# A minibinder for a Thermoplasma volcanium phosphatase

The surface covered by this binder includes an exposed strand edge, a helix rich in acidic side chains, and hydrophobic patches on either side. It belongs to the probable D-glycero-D-manno-heptose-1,7-bisphosphate 7-phosphatase of Thermoplasma volcanium. The 91-residue binder sets its helices against the acidic region and lays its tail along the strand.

Target sequence: MKTLFIDRDGTINKDCPYCHNPSDLFIYPDAVDLLQRYQDDGFRIIIVTNQSGIGRGYFTESQFKEFSDFMNDKLKENGIVISAIYYCPHKPEDSCNCRKPETGLFSEVLEDYKVDIPSSIVVGDRNEIDGEFARRIKLPFRLLRH

Starting binder: NEDEEIEEIFDFLLENLKDSKDPEAKKFYDNLLYMYYLFKKGTEVQREIVKNRAKFWKKAIYGEGGRGRRRKKFDFEEYRRQRPGRFRYDQ

Predicted structure:
């Protein structure tokens, strides 16, 4: 199945560093439009996100899950179906293999989903992170800025 | 060589999972077949991504100590529980 790999913060929702309360959520209308168009074109939607706030101890994985479930519910109200959220909980200094632009989150998706790689794409708001992630896995990249 | 080691890791996982009745293990088996195809026929980048992930599986196969003989059985449920970093909404 063709897959949209999309960043969360700064792409789908307004970036709010280390925010985890549902009341802090603002979803961009043009991100909703983009997600609807890709879904209508037969794409599975998978969020891939760096969440160093977890590794830094600014919020827990349970708090991140609550925020993620709330965002998923809001996207569903707009007819958008998210298949999954894949995240890196590590700090940059942890030197993990899953913090974008490292490709570990893509590998984890491949374990769970049969991805039609030639038909898939990356969307994000930062060339140096999301664009480089796309370049390393040889997928097209579409910049979405607000 | 490294390619032979990667092939041995795939062979072990596929053999351990081929007869599973667990729907999630069946999905993982199918996805491993696809990743094995990428290892053999994919782009150089896709091959390297799969090779790096196989090194991650190697730790699960040999267990925590990392020494001695390969485990004779792969514990898929333990592997799934220990794999952090995702929420599934399509289940």
């Amino acid at each position: 199945m063709k897959t949209l790999f999309i960043d969360r913060d700064g792409t789908i929702n307004k970036d709010c560093p280390y925010c985890h309360n549902p009341s802090d959520l603002f979803i961009y209308p043009d991100a909703v439009d983009l997600l609807q168009r890709y879904q209508d074109d037969g794409f599975r939607i998978i969020i891939v996100t760096n969440q160093s706030g977890i590794g830094r101890g600014y919020f827990t994985e349970s708090q991140f899950k609550e925020f993620s479930d709330f965002m998923n519910d809001k996207l569903k109200e707009n007819g958008i179906v998210i298949s999954a959220i894949y995240y890196c909980p590590h700090k940059p200094e942890d030197s993990c293999n899953c913090r974008k632009p490292e490709t570990g989150l893509f590998s984890e998706v491949l374990e769970d989903y049969k991805v039609d790689i030639p038909s898939s794409i990356v969307v994000g708001d930062r060339n140096e992170i999301d664009g480089e992630f796309a370049r390393r896995i040889k997928l097209p990249f579409r910049l979405l800025r607000h | 060589n490294e390619d032979e080691e990667i092939e041995e890791i795939f062979d072990f996982l596929l053999e351990n999972l081929k007869d599973s009745k667990d729907p999630e293990a069946k999905k993982f088996y199918d996805n491993l077949l696809y990743m094995y195809y990428l290892f053999k026929k994919g782009t150089e980048v896709q091959r390297e991504i799969v090779k790096n992930r196989a090194k991650f599986w190697k730790k699960a196969i040999y267990g925590e100590g990392g020494r001695g003989r390969r485990r004779k059985k792969f514990d898929f449920e333990e592997y799934r529980r220990q794999r952090p970093g995702r929420f599934r909404y399509d289940q």

All structures and binding effects here, however plausible, are computed rather than measured. Each design adds substitutions to the working design, meaning the best one so far.

## Design 1: V45I and G85Y

Binder Val45 touches target Ile137 and Lys138, while binder Gly85 pairs its backbone with target Tyr87. Introducing V45I and G85Y leaves predicted affinity about unchanged, and neither is kept.

The new tyrosine preserves the pairing and rests against target Tyr87, Pro89 and His90, but the isoleucine loses Ile137. Gains and losses may cancel.

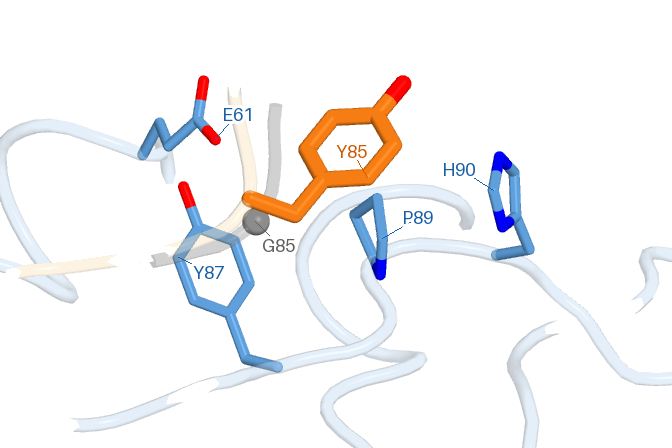
G85Y, with the old residue in gray, the new side chain in orange, and target Tyr87, Pro89 and His90 in blue. Here and below, any dashes link polar atoms that lie close in one sampled model; some don't hold up in repeat predictions, and the text doesn't count them.

## Design 2: W57R and P84N

Binder Trp57 lies against target Glu111 and hydrogen-bonds to it, and the binder's loop residue Pro84 grazes target Glu108. Computationally, the binder carrying W57R and P84N binds far less favorably than the working design.

The arginine forms a salt bridge with Glu111, and the asparagine hydrogen-bonds to Glu108. These attractive contacts do not explain the drop. The tryptophan ring may provide support that a flexible chain cannot, although neither substitution is tested alone.

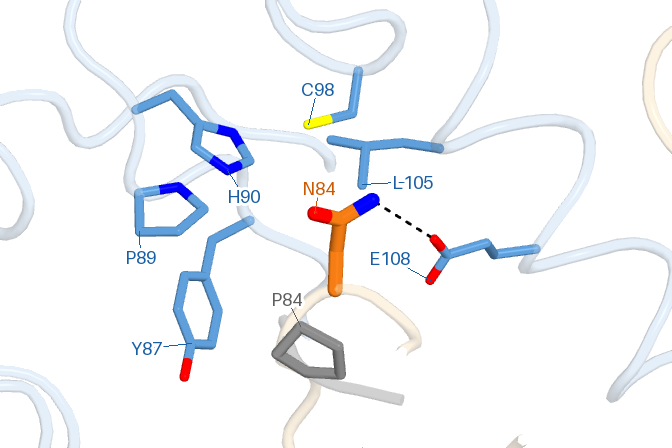
P84N beside target Cys98, Leu105 and Glu108.

## Design 3: W57K and Y89F

Binder Trp57 again starts against target Glu111. In the binder's tail, Tyr89 hydrogen-bonds to target Asp69 and nestles among target Asn72, Ile82 and Ile85. If W57K and Y89F are made, the binder is expected to bind far worse.

The complex cannot be modelled reliably, so its contacts are unknown. Losing the indole ring, the tyrosine hydroxyl or both could be responsible.

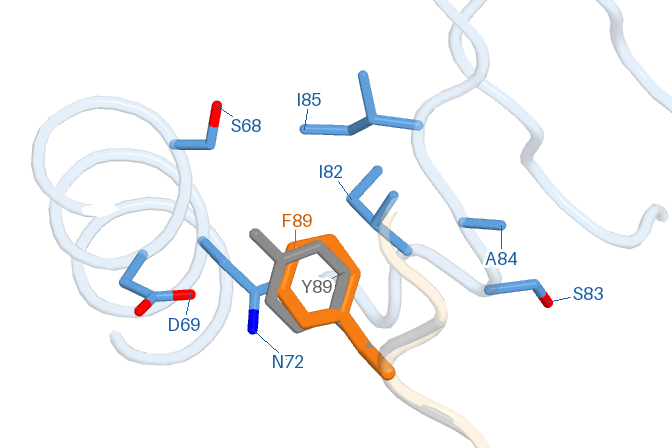
Y89F with target Asp69, Asn72, Ile82 and Ile85.

## Design 4: N31Q and R88F

Asn31, in the binder's second helix, hydrogen-bonds to the backbone of target Glu111, Asp112 and Lys114. Binder Arg88 hydrogen-bonds to target Tyr113. Introducing N31Q and R88F decreases predicted affinity.

The longer glutamine bonds instead to the backbone of target Leu110 and Tyr113. The phenylalanine touches Tyr113 but cannot hydrogen-bond to it. Hydrogen bonds demand precise geometry, so either the shifted amide or the missing donor could account for the loss.

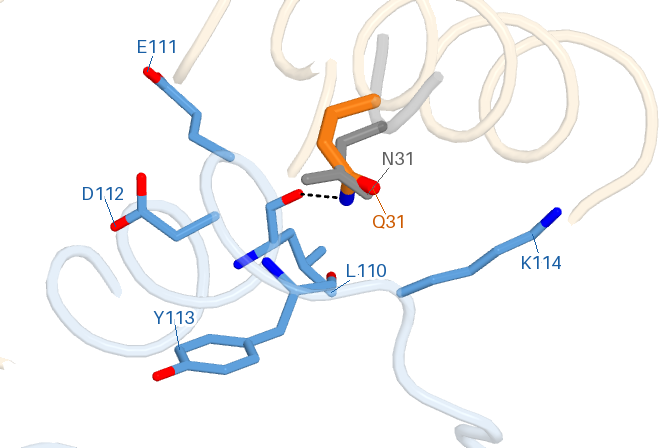
N31Q along the target segment from Leu110 to Lys114.

## Design 5: P84H, R86A, F87Y and Y89N

Along the binder's tail, Pro84 brushes target Glu108, Arg86 forms a salt bridge with target Asp112, Phe87 lies on target Phe64, Lys65 and Ser68, and Tyr89 bonds to target Asp69. With P84H, R86A, F87Y and Y89N, computed binding is slightly less favorable.

The alanine gives up the salt bridge. The new tyrosine leaves Phe64 but hydrogen-bonds to Asp69, which the asparagine no longer reaches. Binder Arg88 also picks up Asp112, and such compensation may keep the penalty small.

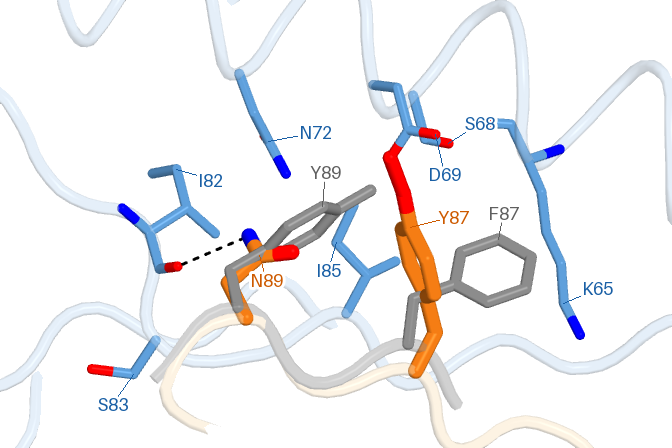
F87Y and Y89N near target Lys65, Ser68, Asp69 and Ile82.

## Design 6: M35I

Met35, in the binder's second helix, rests on target Leu110 and Glu111. If M35I is made, the binder is predicted to bind better, and this becomes the working design.

Isoleucine touches the same residues, while binder Arg53 and Arg83 gain salt bridges to target Glu108. The shorter, less flexible side chain may seat the binder better against the acidic helix. A substitution can evidently matter without changing its own partners.

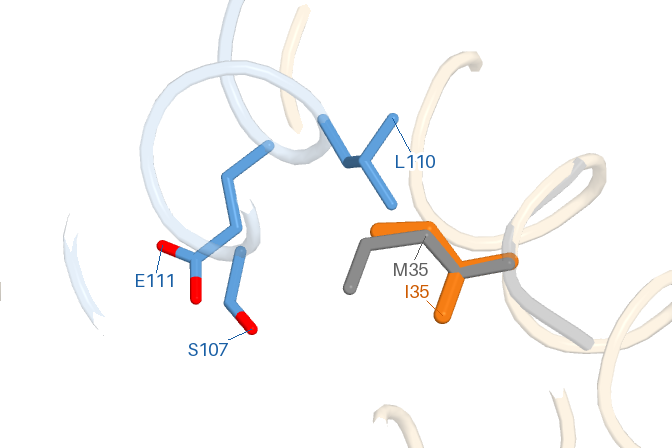
M35I facing target Ser107, Leu110 and Glu111.

## Design 7: D30E

Binder Asp30 hydrogen-bonds through its backbone to target Lys114. Introducing D30E leaves modelled affinity essentially unchanged, so the aspartate stays.

The glutamate keeps the negative charge but finds no lasting partner on the target, which suggests that the original bond contributes little.

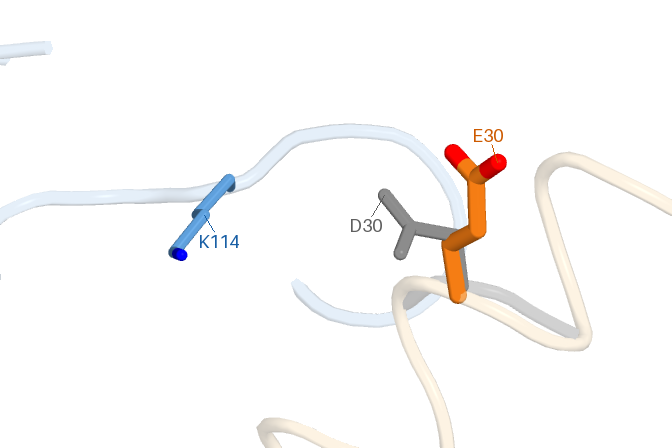
D30E near target Lys114.

## Design 8: L38W and G85L

Binder Leu38 contacts target Ile117, and binder Gly85 pairs with the backbone of target Tyr87. Computationally, the binder carrying L38W and G85L compares very unfavorably with the working design.

Both contacts survive, and the new leucine reaches target Pro89, Cys98 and Leu105. However, binder Tyr79, Arg83 and Pro84 lose packing against target Glu111, Glu108 and Cys98, respectively. Added bulk at either site may displace other parts of the interface.

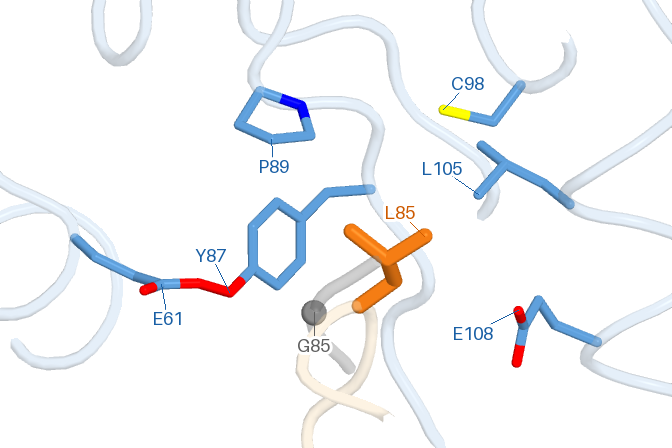
G85L among target Tyr87, Pro89, Cys98 and Leu105.

## Design 9: R53K and P84R

Binder Arg53 forms salt bridges with target Glu108 and Glu111, while binder Pro84 now sits against target Cys98 and Glu108. If R53K and P84R are made, the binder is expected to bind worse.

The lysine keeps those bridges, but the new arginine turns toward target Glu61, and binder Trp57 loses its hydrogen bond to Glu111. The added charge pair may not repay the disturbance around the acidic helix.

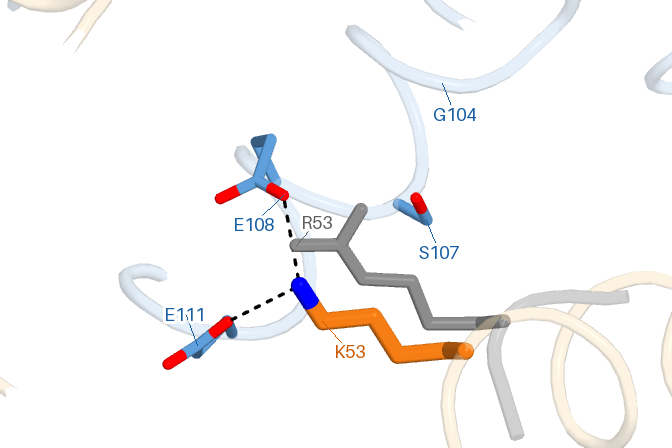
R53K opposite target Ser107, Glu108 and Glu111.

## Design 10: K27R and P84S

Lys27, in the binder's second helix, has no stable target contact, and binder Pro84 lies on target Cys98 and Glu108. Introducing K27R and P84S increases predicted affinity, and both carry forward.

The arginine reaches target Asp112 and hydrogen-bonds to its backbone. The serine stays against Cys98 and bonds to Glu108 through both backbone and side chain. Proline has no backbone NH or hydroxyl to offer a carboxylate, so serine plausibly suits this site, though the credit cannot be divided.

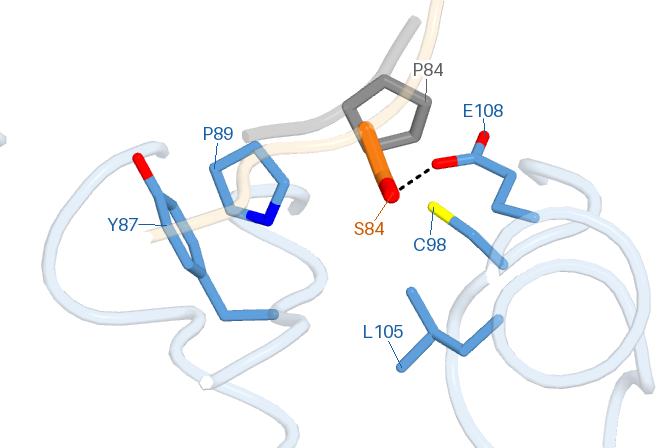
P84S next to target Cys98, Leu105 and Glu108.

## Design 11: D75S, R80L, R81K and R86F

Asp75, Arg80 and Arg81, in and near the binder's fourth helix, make no persistent target contact. Binder Arg86 lies on target Tyr86 and forms salt bridges with target Glu108 and Asp112. Computationally, the binder carrying D75S, R80L, R81K and R86F binds slightly more favorably, and all four enter the working design.

The phenylalanine retains Tyr86 without the bridges, the other new residues remain off the interface, and binder Trp57 gains packing against target Glu111. An aromatic ring may be sufficient beside Tyr86, but the contacts do not clearly explain the gain.

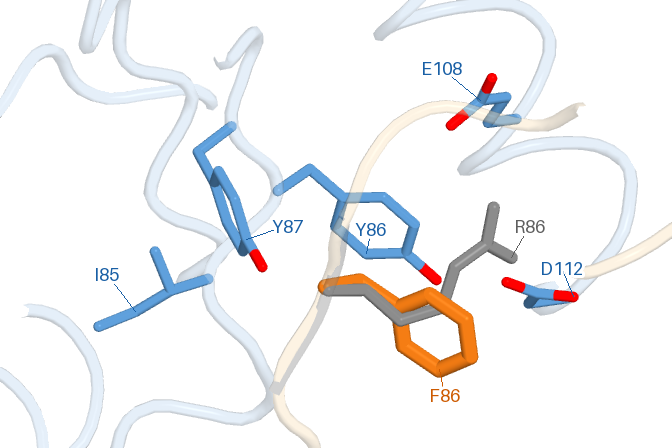
R86F with target Tyr86, Glu108 and Asp112.

## Design 12: S84H and Y89Q

Binder Ser84 hydrogen-bonds to target Glu108, while binder Tyr89 engages target Asp69, Asn72, Ile82 and Ile85. If S84H and Y89Q are made, the binder is predicted to bind worse.

The histidine keeps the backbone bond to Glu108 but lacks the side-chain one. The glutamine keeps Ile82 and backbone pairing with target Ser83, losing the tyrosine's other partners. Either loss could matter.

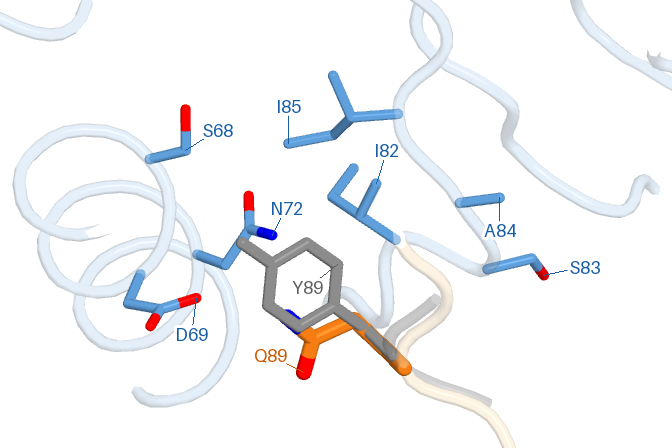
Y89Q near target Asp69, Asn72, Ile82 and Ser83.

## Design 13: K26R and K41Y

Lys26 and Lys41, in the binder's second helix, have no regular partner on the target. Introducing K26R and K41Y leaves predicted affinity much the same, and neither is adopted.

The replacements also fail to engage the target, which probably explains their lack of effect.

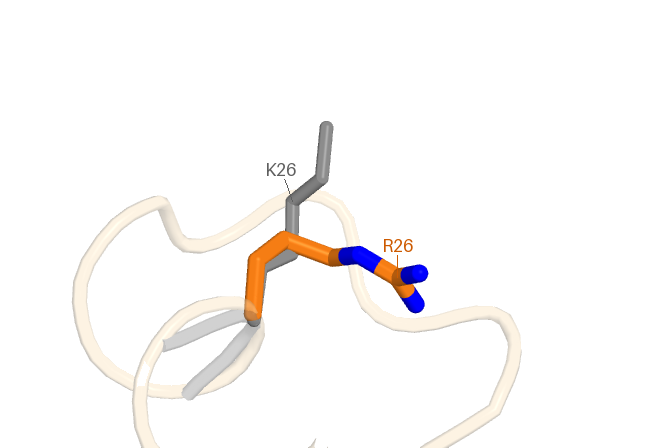
K26R, with no target residue near enough to draw.

## Design 14: E48Q

Glu48, in the binder's third helix, makes no sustained target contact. Computationally, the binder carrying E48Q binds comparably to the working design, which is retained.

The glutamine likewise stays uninvolved, so the charge here appears to matter little.

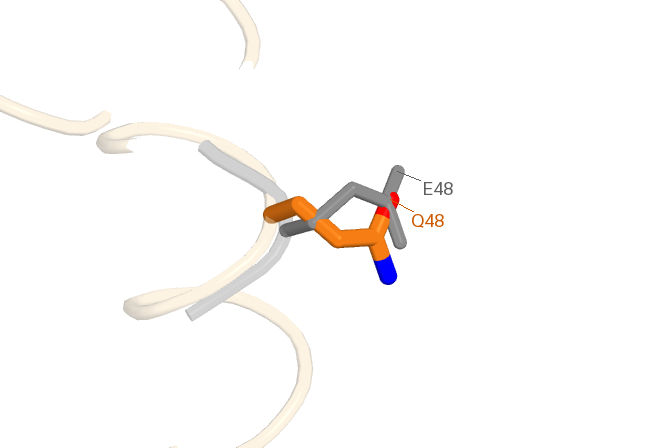
E48Q, with no target residue within drawing range.

## The resulting binder

Design 11 is the best overall, with far better predicted binding than the start. It carries K27R, M35I, D75S, R80L, R81K, P84S and R86F.

Final sequence: NEDEEIEEIFDFLLENLKDSKDPEAKRFYDNLLYIYYLFKKGTEVQREIVKNRAKFWKKAIYGEGGRGRRRKKFSFEEYLKQRSGFFRYDQ

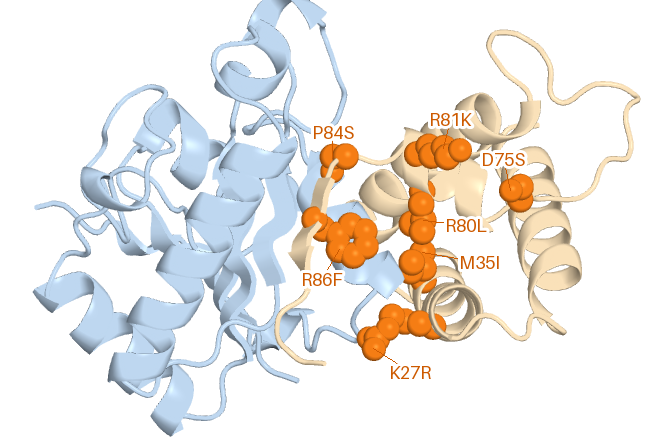
The final complex, with the target pale blue, the binder pale orange, and side chains that differ from the start as orange spheres.

## What this target wants from a binder

The predictions favor hydrogen-bond donors and positive charges around target Glu108, Glu111 and Asp112, supplied by binder Arg27, Asn31, Arg53, Trp57, Tyr79, Arg83 and Ser84. Placement seems to count for more than charge alone, since both designs that replace Trp57 with a basic residue fare far worse.

Nearby, they favor moderately sized aliphatic side chains: binder Ile35 on target Leu110, binder Leu38 on target Ile117, and binder Val45 and Ile49 around target Ile137. Along the target's strand edge, they favor backbone pairing supported by aromatic residues at binder positions 86, 87 and 89, with the Tyr89 hydroxyl reaching target Asp69.

The predictions argue against replacing binder Trp57 or Tyr89, lengthening Asn31 while removing Arg88, enlarging positions 38 and 85 together, or placing a large side chain at position 84. These cautions all come from combined substitutions, and only M35I shows a predicted benefit in isolation.